Side-chain replacements in a minibinder against an Entamoeba protein

The target is a putative U3 small nucleolar ribonucleoprotein subunit from Entamoeba, or possibly one domain of it.

Target sequence: MVRKLKYHESKLLKKVDFVDWRRDKGIRKAGIMARFHIHDESEFEAYEKAVLNLRKLSFLLQKLPKDDAFRMVLTKRICDRLYDLGVIILPEKGLHMIDVIHASDFCRRRLAIVVKAKKMVTDVTQAETLIQQGHIKVGPDVIRNPAYIVSRKKEDFVTWDDESKMRRKINEFKSQEDDYDLGGID

Starting binder sequence: SAEEKAKEYAGGNEEAIEFLRELKKKFPGFSAGEILVYFLLARLNPEKAQEFLKKLPEDFSEEEIIEILSEEFGVPKDLIRFMISFFSDDDDDD

Folding the sequences together gives this model.
Amino acid sequence: MVRKLKYHESKLLKKVDFVDWRRDKGIRKAGIMARFHIHDESEFEAYEKAVLNLRKLSFLLQKLPKDDAFRMVLTKRICDRLYDLGVIILPEKGLHMIDVIHASDFCRRRLAIVVKAKKMVTDVTQAETLIQQGHIKVGPDVIRNPAYIVSRKKEDFVTWDDESKMRRKINEFKSQEDDYDLGGID
Amino acid sequence: SAEEKAKEYAGGNEEAIEFLRELKKKFPGFSAGEILVYFLLARLNPEKAQEFLKKLPEDFSEEEIIEILSEEFGVPKDLIRFMISFFSDDDDDD
Repeated sequence: MVRKLKYHESKLLKKVDFVDWRRDKGIRKAGIMARFHIHDESEFEAYEKAVLNLRKLSFLLQKLPKDDAFRMVLTKRICDRLYDLGVIILPEKGLHMIDVIHASDFCRRRLAIVVKAKKMVTDVTQAETLIQQGHIKVGPDVIRNPAYIVSRKKEDFVTWDDESKMRRKINEFKSQEDDYDLGGID
Repeated sequence: SAEEKAKEYAGGNEEAIEFLRELKKKFPGFSAGEILVYFLLARLNPEKAQEFLKKLPEDFSEEEIIEILSEEFGVPKDLIRFMISFFSDDDDDD
């Protein structure tokens, strides 16, 4: 490589190809991000990178014999973890299930999506607002990040925060003249 | 733990068992994820695993290990880091 010239030319050529290919990729990417209410491009890129790395890991494991005990144990461990995250549904299918994962499978595990899917709200935008305002708990913890990844185990523990309800009640009474304070309830 | 599981799953592969033994001498505090990843790489290419052991300095950082592993096994550093992180999260339960 004429190092500077090739790098400079490669950068320019990729810029031109990048504009055309990137526009097509950007339209598809923007559609998925809009569907799942992902506002941070780096978040979606992290999901895509996780999918790519899982496929590369599957490829490495496939280089071991199919009857290899270590391959079988690692494959089960990977699939069981992905199942626990809610990313896959059939962990017994092994490496085949890993190879068909898409970024959207991670997107479905976002707290905002889970709150909507549990019918706690009517739309995802409402879920995002309520999460950001601190109205939603995952287990004992108030989670303010709509992009929090909800595992299968934690899905049943996504609930309304009782303290947040009391805080709203206190604010309503304070707006009504300070005659009565539900007092120190946090 | 994952260390015990990795030894058990060596399946009688003497080169892989020896690789783990030599790594434990140099890194007595391996995380579970590190052990599983290093063992996977040793199973995939035992010859390069032996060359890796010869190239290890006495003192080095985790980043230096990842860099040497990436060079010897031809596996991207990002993938090595991903695998270590992925396998390490499961061992907190034990």

All structures and changes in binding described here come from prediction, not experiment.

Round 1 makes the binder replacements L44D+F86L+D91V, and predicted affinity falls steeply. The variant has no reliable modelled pose. In the starting design, which remains the incumbent, L44 rests against target L60, K63 and L64, and F86 against target L54, I78, R81 and L82, while D91 has no steady contact. Putting a charge among leucines and shrinking a well-surrounded ring could both be costly.

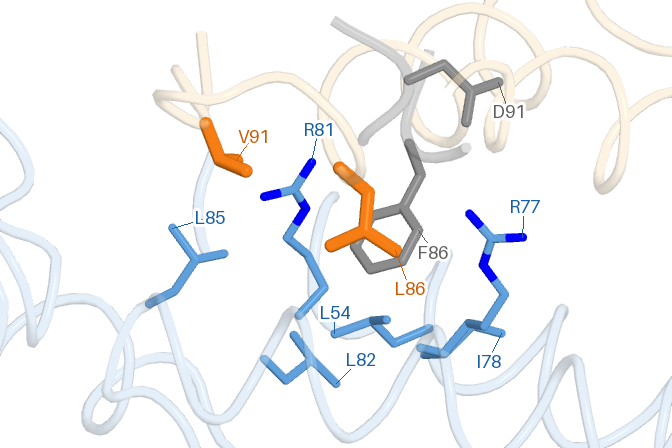
F86L and D91V near target L54, I78, R81 and L82, with old side chains gray, new ones orange and target residues blue. Here and below, any dashes link polar atoms that lie close in one sampled model; only those that persist from model to model count as bonds in the text.

Round 2 tries L36K+L40I, which comes out far behind in the prediction. Binder L36 lies against target L74, whereas the lysine only grazes L74 and F70. Isoleucine at 40 keeps the leucine's contact with target F70 and adds L61 and L74. The added contacts do not rescue the pair, perhaps because a charged side chain suits this nonpolar patch poorly.

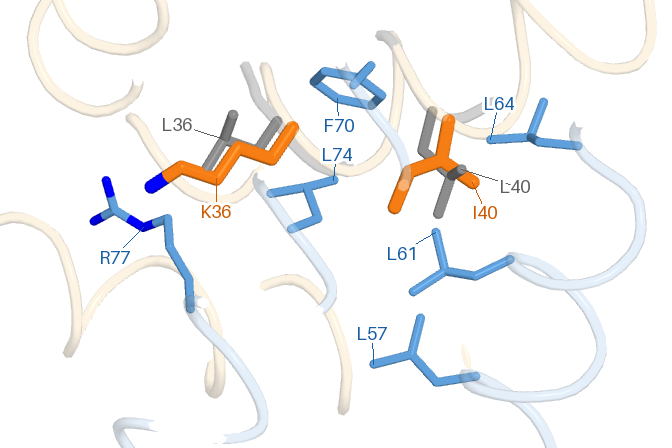
L36K and L40I beside target L61, F70 and L74.

With L44Y+F60L+M83L in round 3, predicted affinity drops sharply, and no dependable pose emerges. The incumbent's M83 touches target L57 and L60, and its L44 meets L60 too. A bulky tyrosine and a branched leucine may fit around that shared partner less well. Binder F60 has no steady target contact but could matter to the fold.

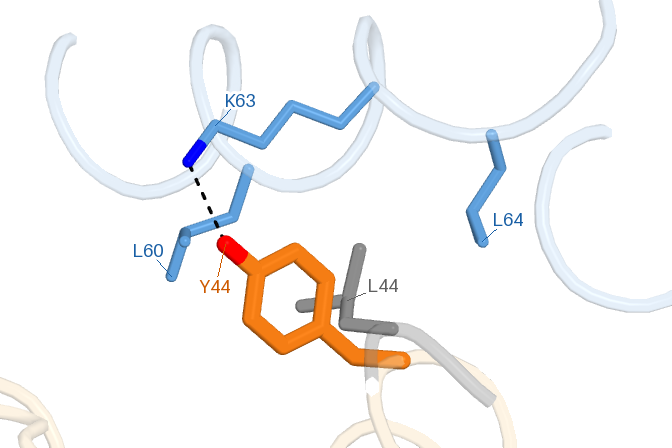
L44Y beside target L60, K63 and L64.

Round 4, L40D+F82L, ends far behind in the prediction, with the binder's placement uncertain. Aspartate brings a charge to where L40 meets the ring of target F70, and leucine offers less surface than F82 lays against target N53 and L54. Either change could weaken the packing.

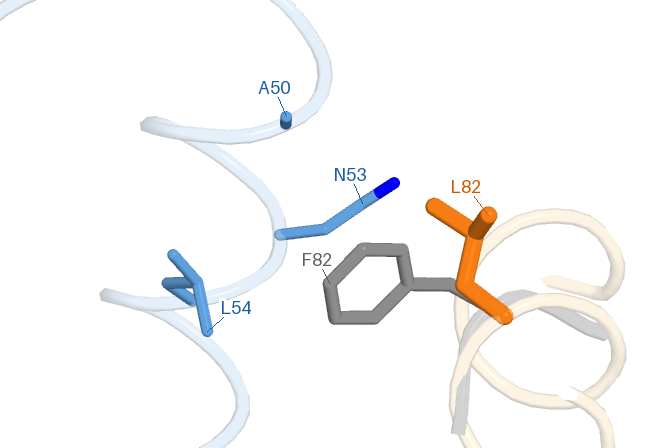
F82L near target A50, N53 and L54, with the variant laid onto the earlier design's pose.

In round 5, L36Y+L79I brings a large fall in predicted affinity. Both positions keep their partners: target L74 for position 36, and target N53 and K56 for position 79. Elsewhere, binder Y9 leaves target F70 and V73, while binder L40 gains target L61. These modest changes do not clearly explain so large a loss.

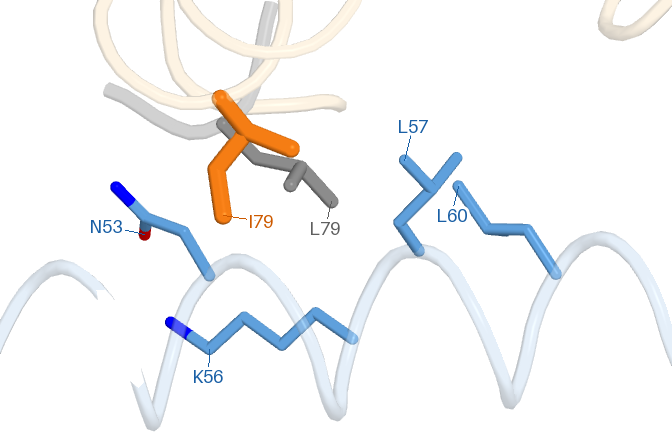
L79I beside target N53, K56, L57 and L60.

Round 6 combines L40Y+F82N+F87Y, and the variant trails far behind in the prediction, without a trustworthy pose. The incumbent's F87 sits against target L74 and I78, and its backbone hydrogen-bonds to target R77. All three replacements add polar groups to nonpolar side chains at the interface, and burying such groups without partners is usually expensive.

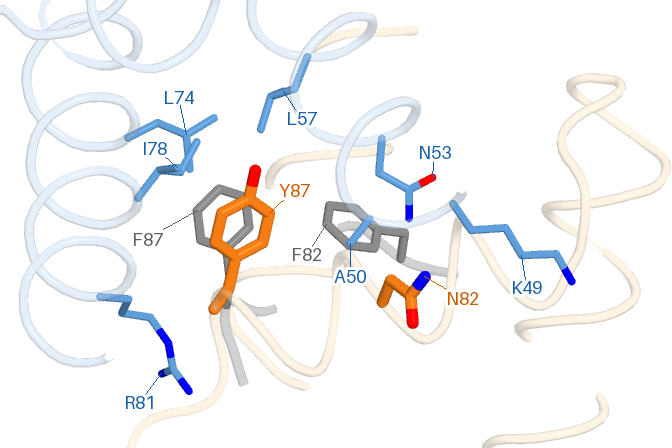
F82N and F87Y among target A50, N53, L57, L74 and I78.

For F30Y+D78E in round 7, predicted affinity falls a long way. Binder D78 forms a salt bridge with target K49, but the longer glutamate merely brushes K49 and N53, and the pose shifts. Position 30 has no steady target contact in either form. Keeping the charge does not keep the bridge, which suggests that reach matters, although F30Y could also act through the fold.

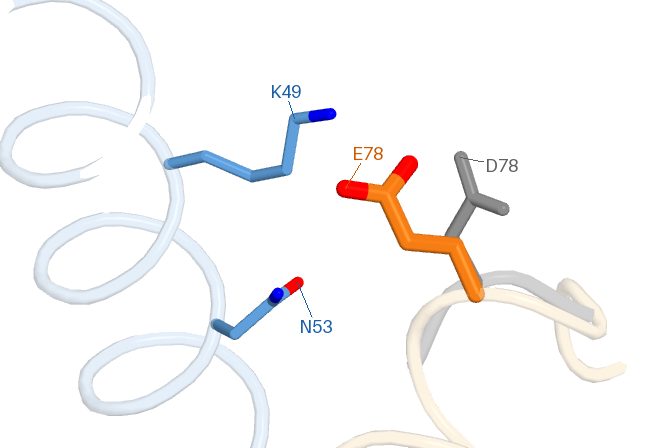
D78E beside target K49 and N53.

Round 8 pairs L40I+D89L and comes out well behind in the prediction. Isoleucine again touches target L61, F70 and L74. Leucine at 89 still lies against target R81 but cannot form the aspartate's salt bridge, and binder Y9 loses target F70. The missing bridge is a plausible cause, though L40I, shared with round 2, may carry its own cost.

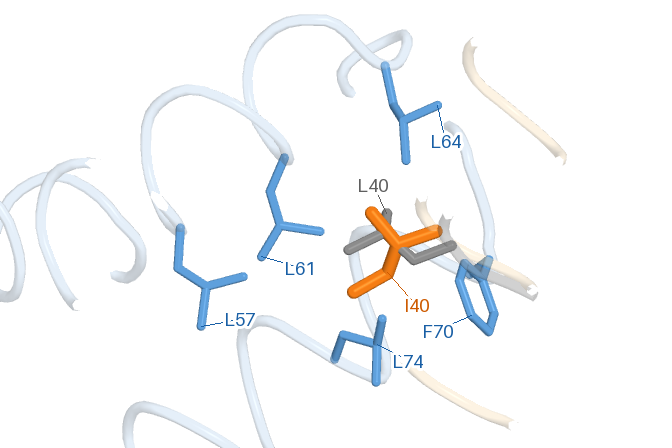
L40I among target L57, L61, L64, F70 and L74.

Predicted affinity falls heavily with F82T+F87Q in round 9, and the modelled complex is unreliable. Polar side chains take the place of the rings that cover target L54, L74 and I78. That probably removes much of the hydrophobic burial holding this binder helix in place.

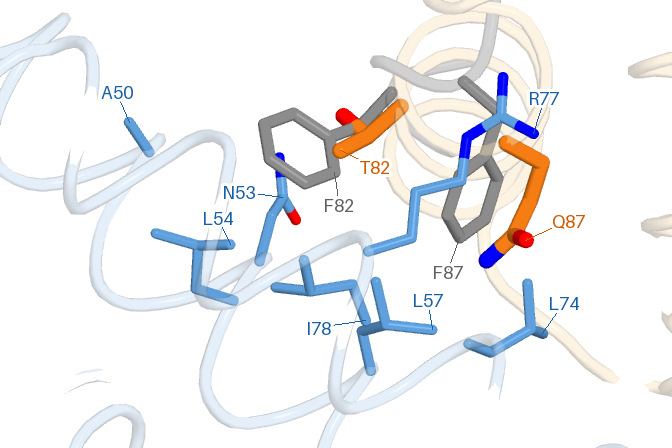
F82T and F87Q near target N53, L54, L74 and I78, with the variant laid onto the earlier design's pose.

Round 10 tests L40Y+F82Y, which lands far behind in the prediction and has no convincing pose. Position 82 keeps its ring and only gains a hydroxyl, whereas position 40 grows considerably beside target F70. Crowding at 40 would fit both this result and round 6, but neither round isolates it.

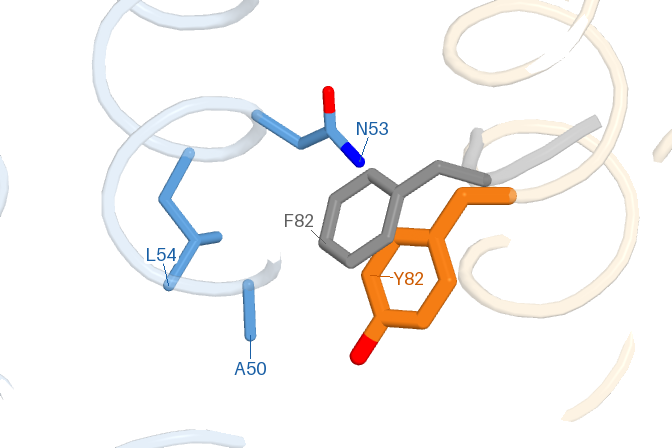
F82Y near target A50, N53 and L54, with the variant laid onto the earlier design's pose.

Round 11 introduces Y9V+L40V, and predicted affinity declines sharply. Valine at 9 loses the tyrosine's contacts with target F70 and V73. Valine at 40 touches target L61 instead of F70. The target's ring thus loses cover from both positions, and the pair cannot show which loss matters more.

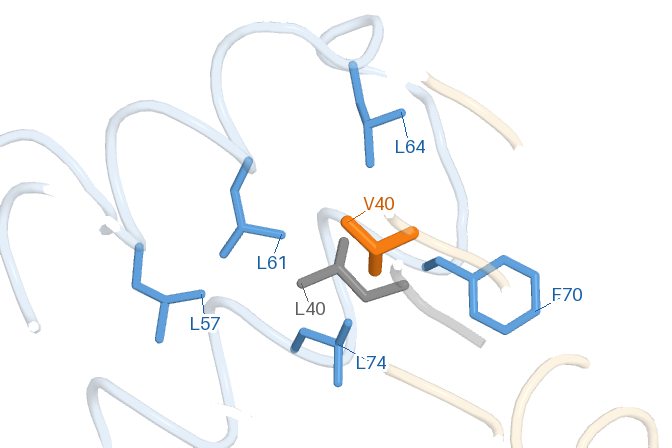
L40V among target L57, L61, L64, F70 and L74.

In round 12, L44I+F87Y comes out far behind in the prediction. Isoleucine retains the contacts with target L60, K63 and L64. Tyrosine at 87 keeps target L74 but loses I78 and the backbone hydrogen bond to R77. Its hydroxyl may prevent it from settling into this nonpolar site, though a cost from the isoleucine's shape is also possible.

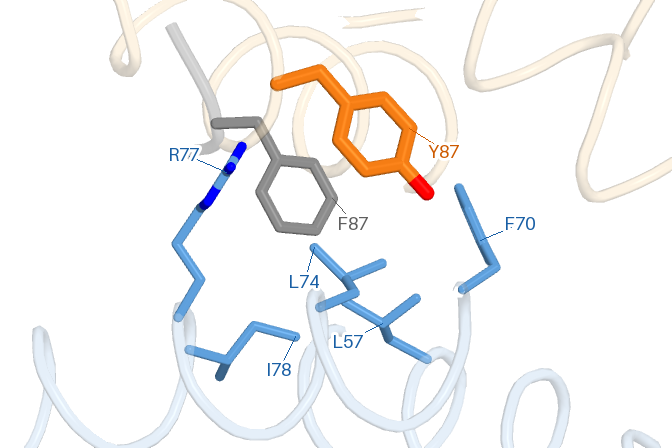
F87Y beside target L57, L74, R77 and I78.

Round 13, L40K+P76A, produces a steep fall in predicted affinity and leaves the pose undetermined. Lysine puts a charge where L40 meets target F70, so it may face the same problem as aspartate. Binder P76 only skims target K56, but removing a proline could also loosen its loop.

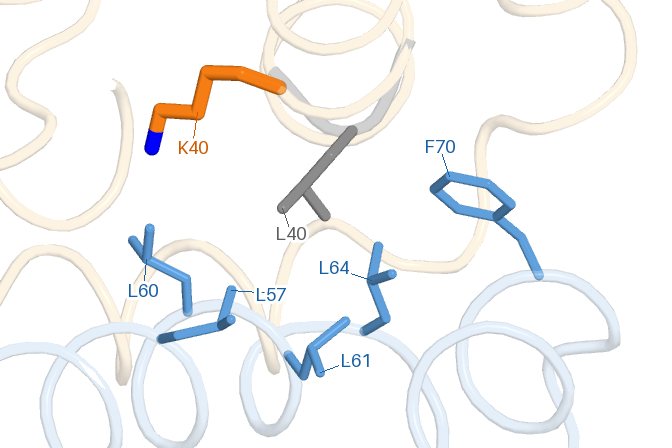
L40K near target L57, L61, L64 and F70, with the variant laid onto the earlier design's pose.

Round 14 tries K5E+Y9N, which comes out ahead in the prediction and becomes the incumbent. Binder K5 had been close to the like-charged target R77, and Y9 had touched target F70 and V73. Neither new residue makes a steady contact, while binder R43 gains target L64. Relief of repulsion may help, but that close approach also vanishes in several losing variants, so it is not enough alone. Y9's contacts appear dispensable here, which points toward L40V as the trouble in round 11.

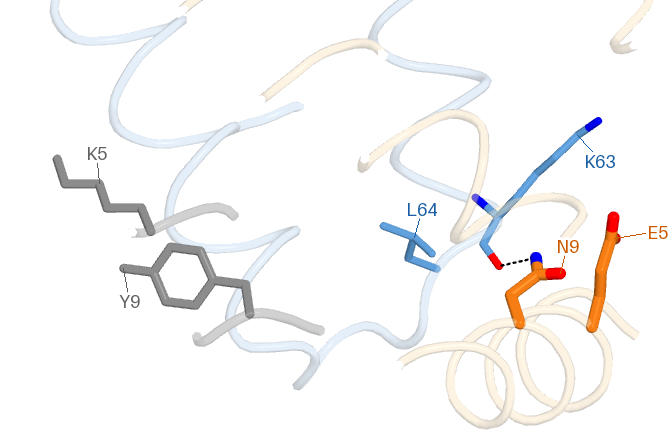
K5E and Y9N with target K63 and L64, the old binder laid onto the new pose.

Round 15 adds K77A+F87L+S88G, and predicted affinity rises, so these replacements are carried forward too. Leucine at 87 gives up the ring's packing against target L57 and R77 but keeps L74, I78 and the backbone hydrogen bond to R77. Unlike tyrosine or glutamine, it is wholly nonpolar. Where S88 had no steady contact, G88 makes a backbone hydrogen bond to target R81, and binder D89 gains a salt bridge with target R77. Glycine's flexibility may let the tail settle against these arginines. Binder position 77 has no steady contact before or after, and no single replacement can claim the gain.

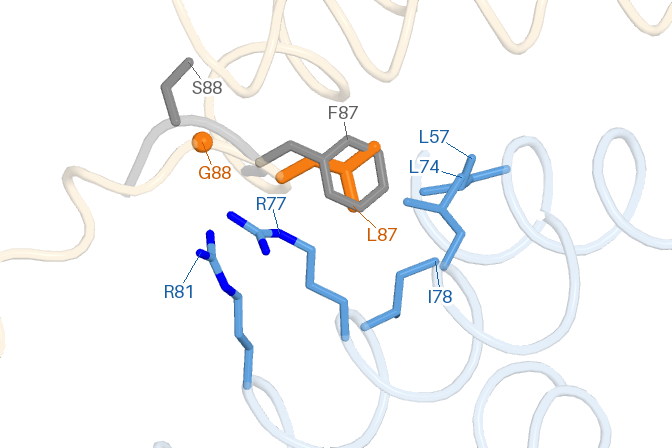
F87L and S88G beside target L74, R77, I78 and R81.

With F39Q+L79I+F82I in round 16, predicted affinity falls far below the incumbent's. Glutamine at 39 still touches target F70. Isoleucine at 79 keeps target K56 but loses N53, and isoleucine at 82 keeps N53 but loses A50 and L54. The pose shifts and the salt bridge from binder D78 to target K49 breaks, with new contacts around target F70 and L61 failing to compensate. The branched isoleucines may seat this end of the helix poorly.

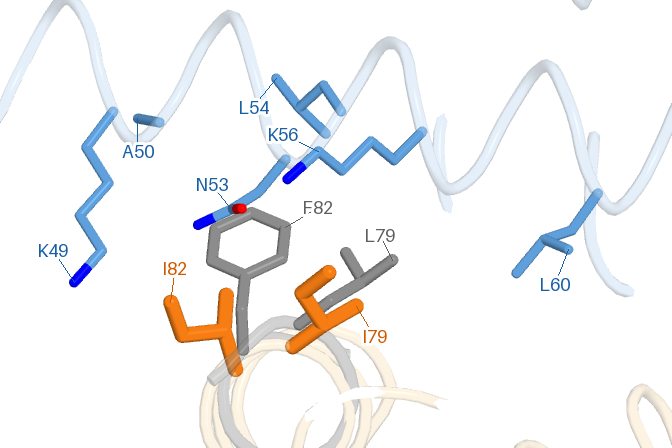
L79I and F82I beside target A50, N53, L54 and K56.

The best design overall is that of round 15, carrying K5E+Y9N+K77A+F87L+S88G. It comes out ahead of the start in the prediction, with a confidently modelled interface.

Final binder sequence: SAEEEAKENAGGNEEAIEFLRELKKKFPGFSAGEILVYFLLARLNPEKAQEFLKKLPEDFSEEEIIEILSEEFGVPADLIRFMISFLGDDDDDD

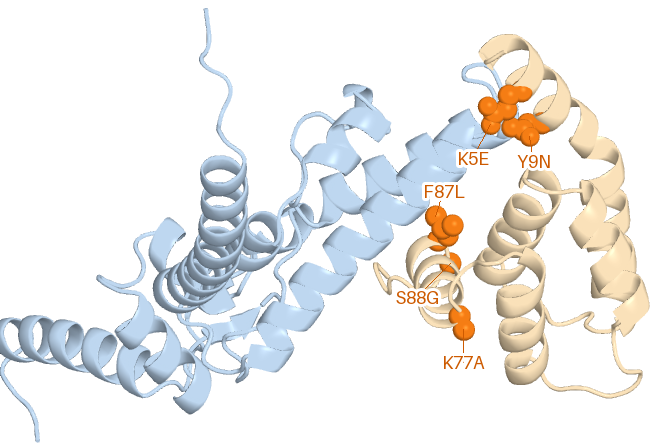
The final complex, with the target pale blue, the binder pale orange and side chains that differ from the start as orange spheres.

The predictions favor a nonpolar core supplied by two binder helices. On one, L36, F39, L40 and L44 cover target L74, F70, L60 and L64. On the other, L79, F82, M83, F86 and L87 lie along the surface formed by target N53, L54, L57, I78 and their neighbors. Leucine is preferred at 40 and 44 and phenylalanine at 82, while 87 accepts leucine or phenylalanine. Around this core, the predictions favor complementary charges: binder R43 for target D68, a short acidic D78 for target K49, and D89, following a flexible G88, for target R77 and R81.

They disfavor charged or polar side chains in the core, tyrosine at its nonpolar positions, and perhaps positive charge near target R77. Even swaps from leucine to isoleucine or valine appear only in designs that fall behind. Because every round changes several residues, these preferences are inferences from combinations.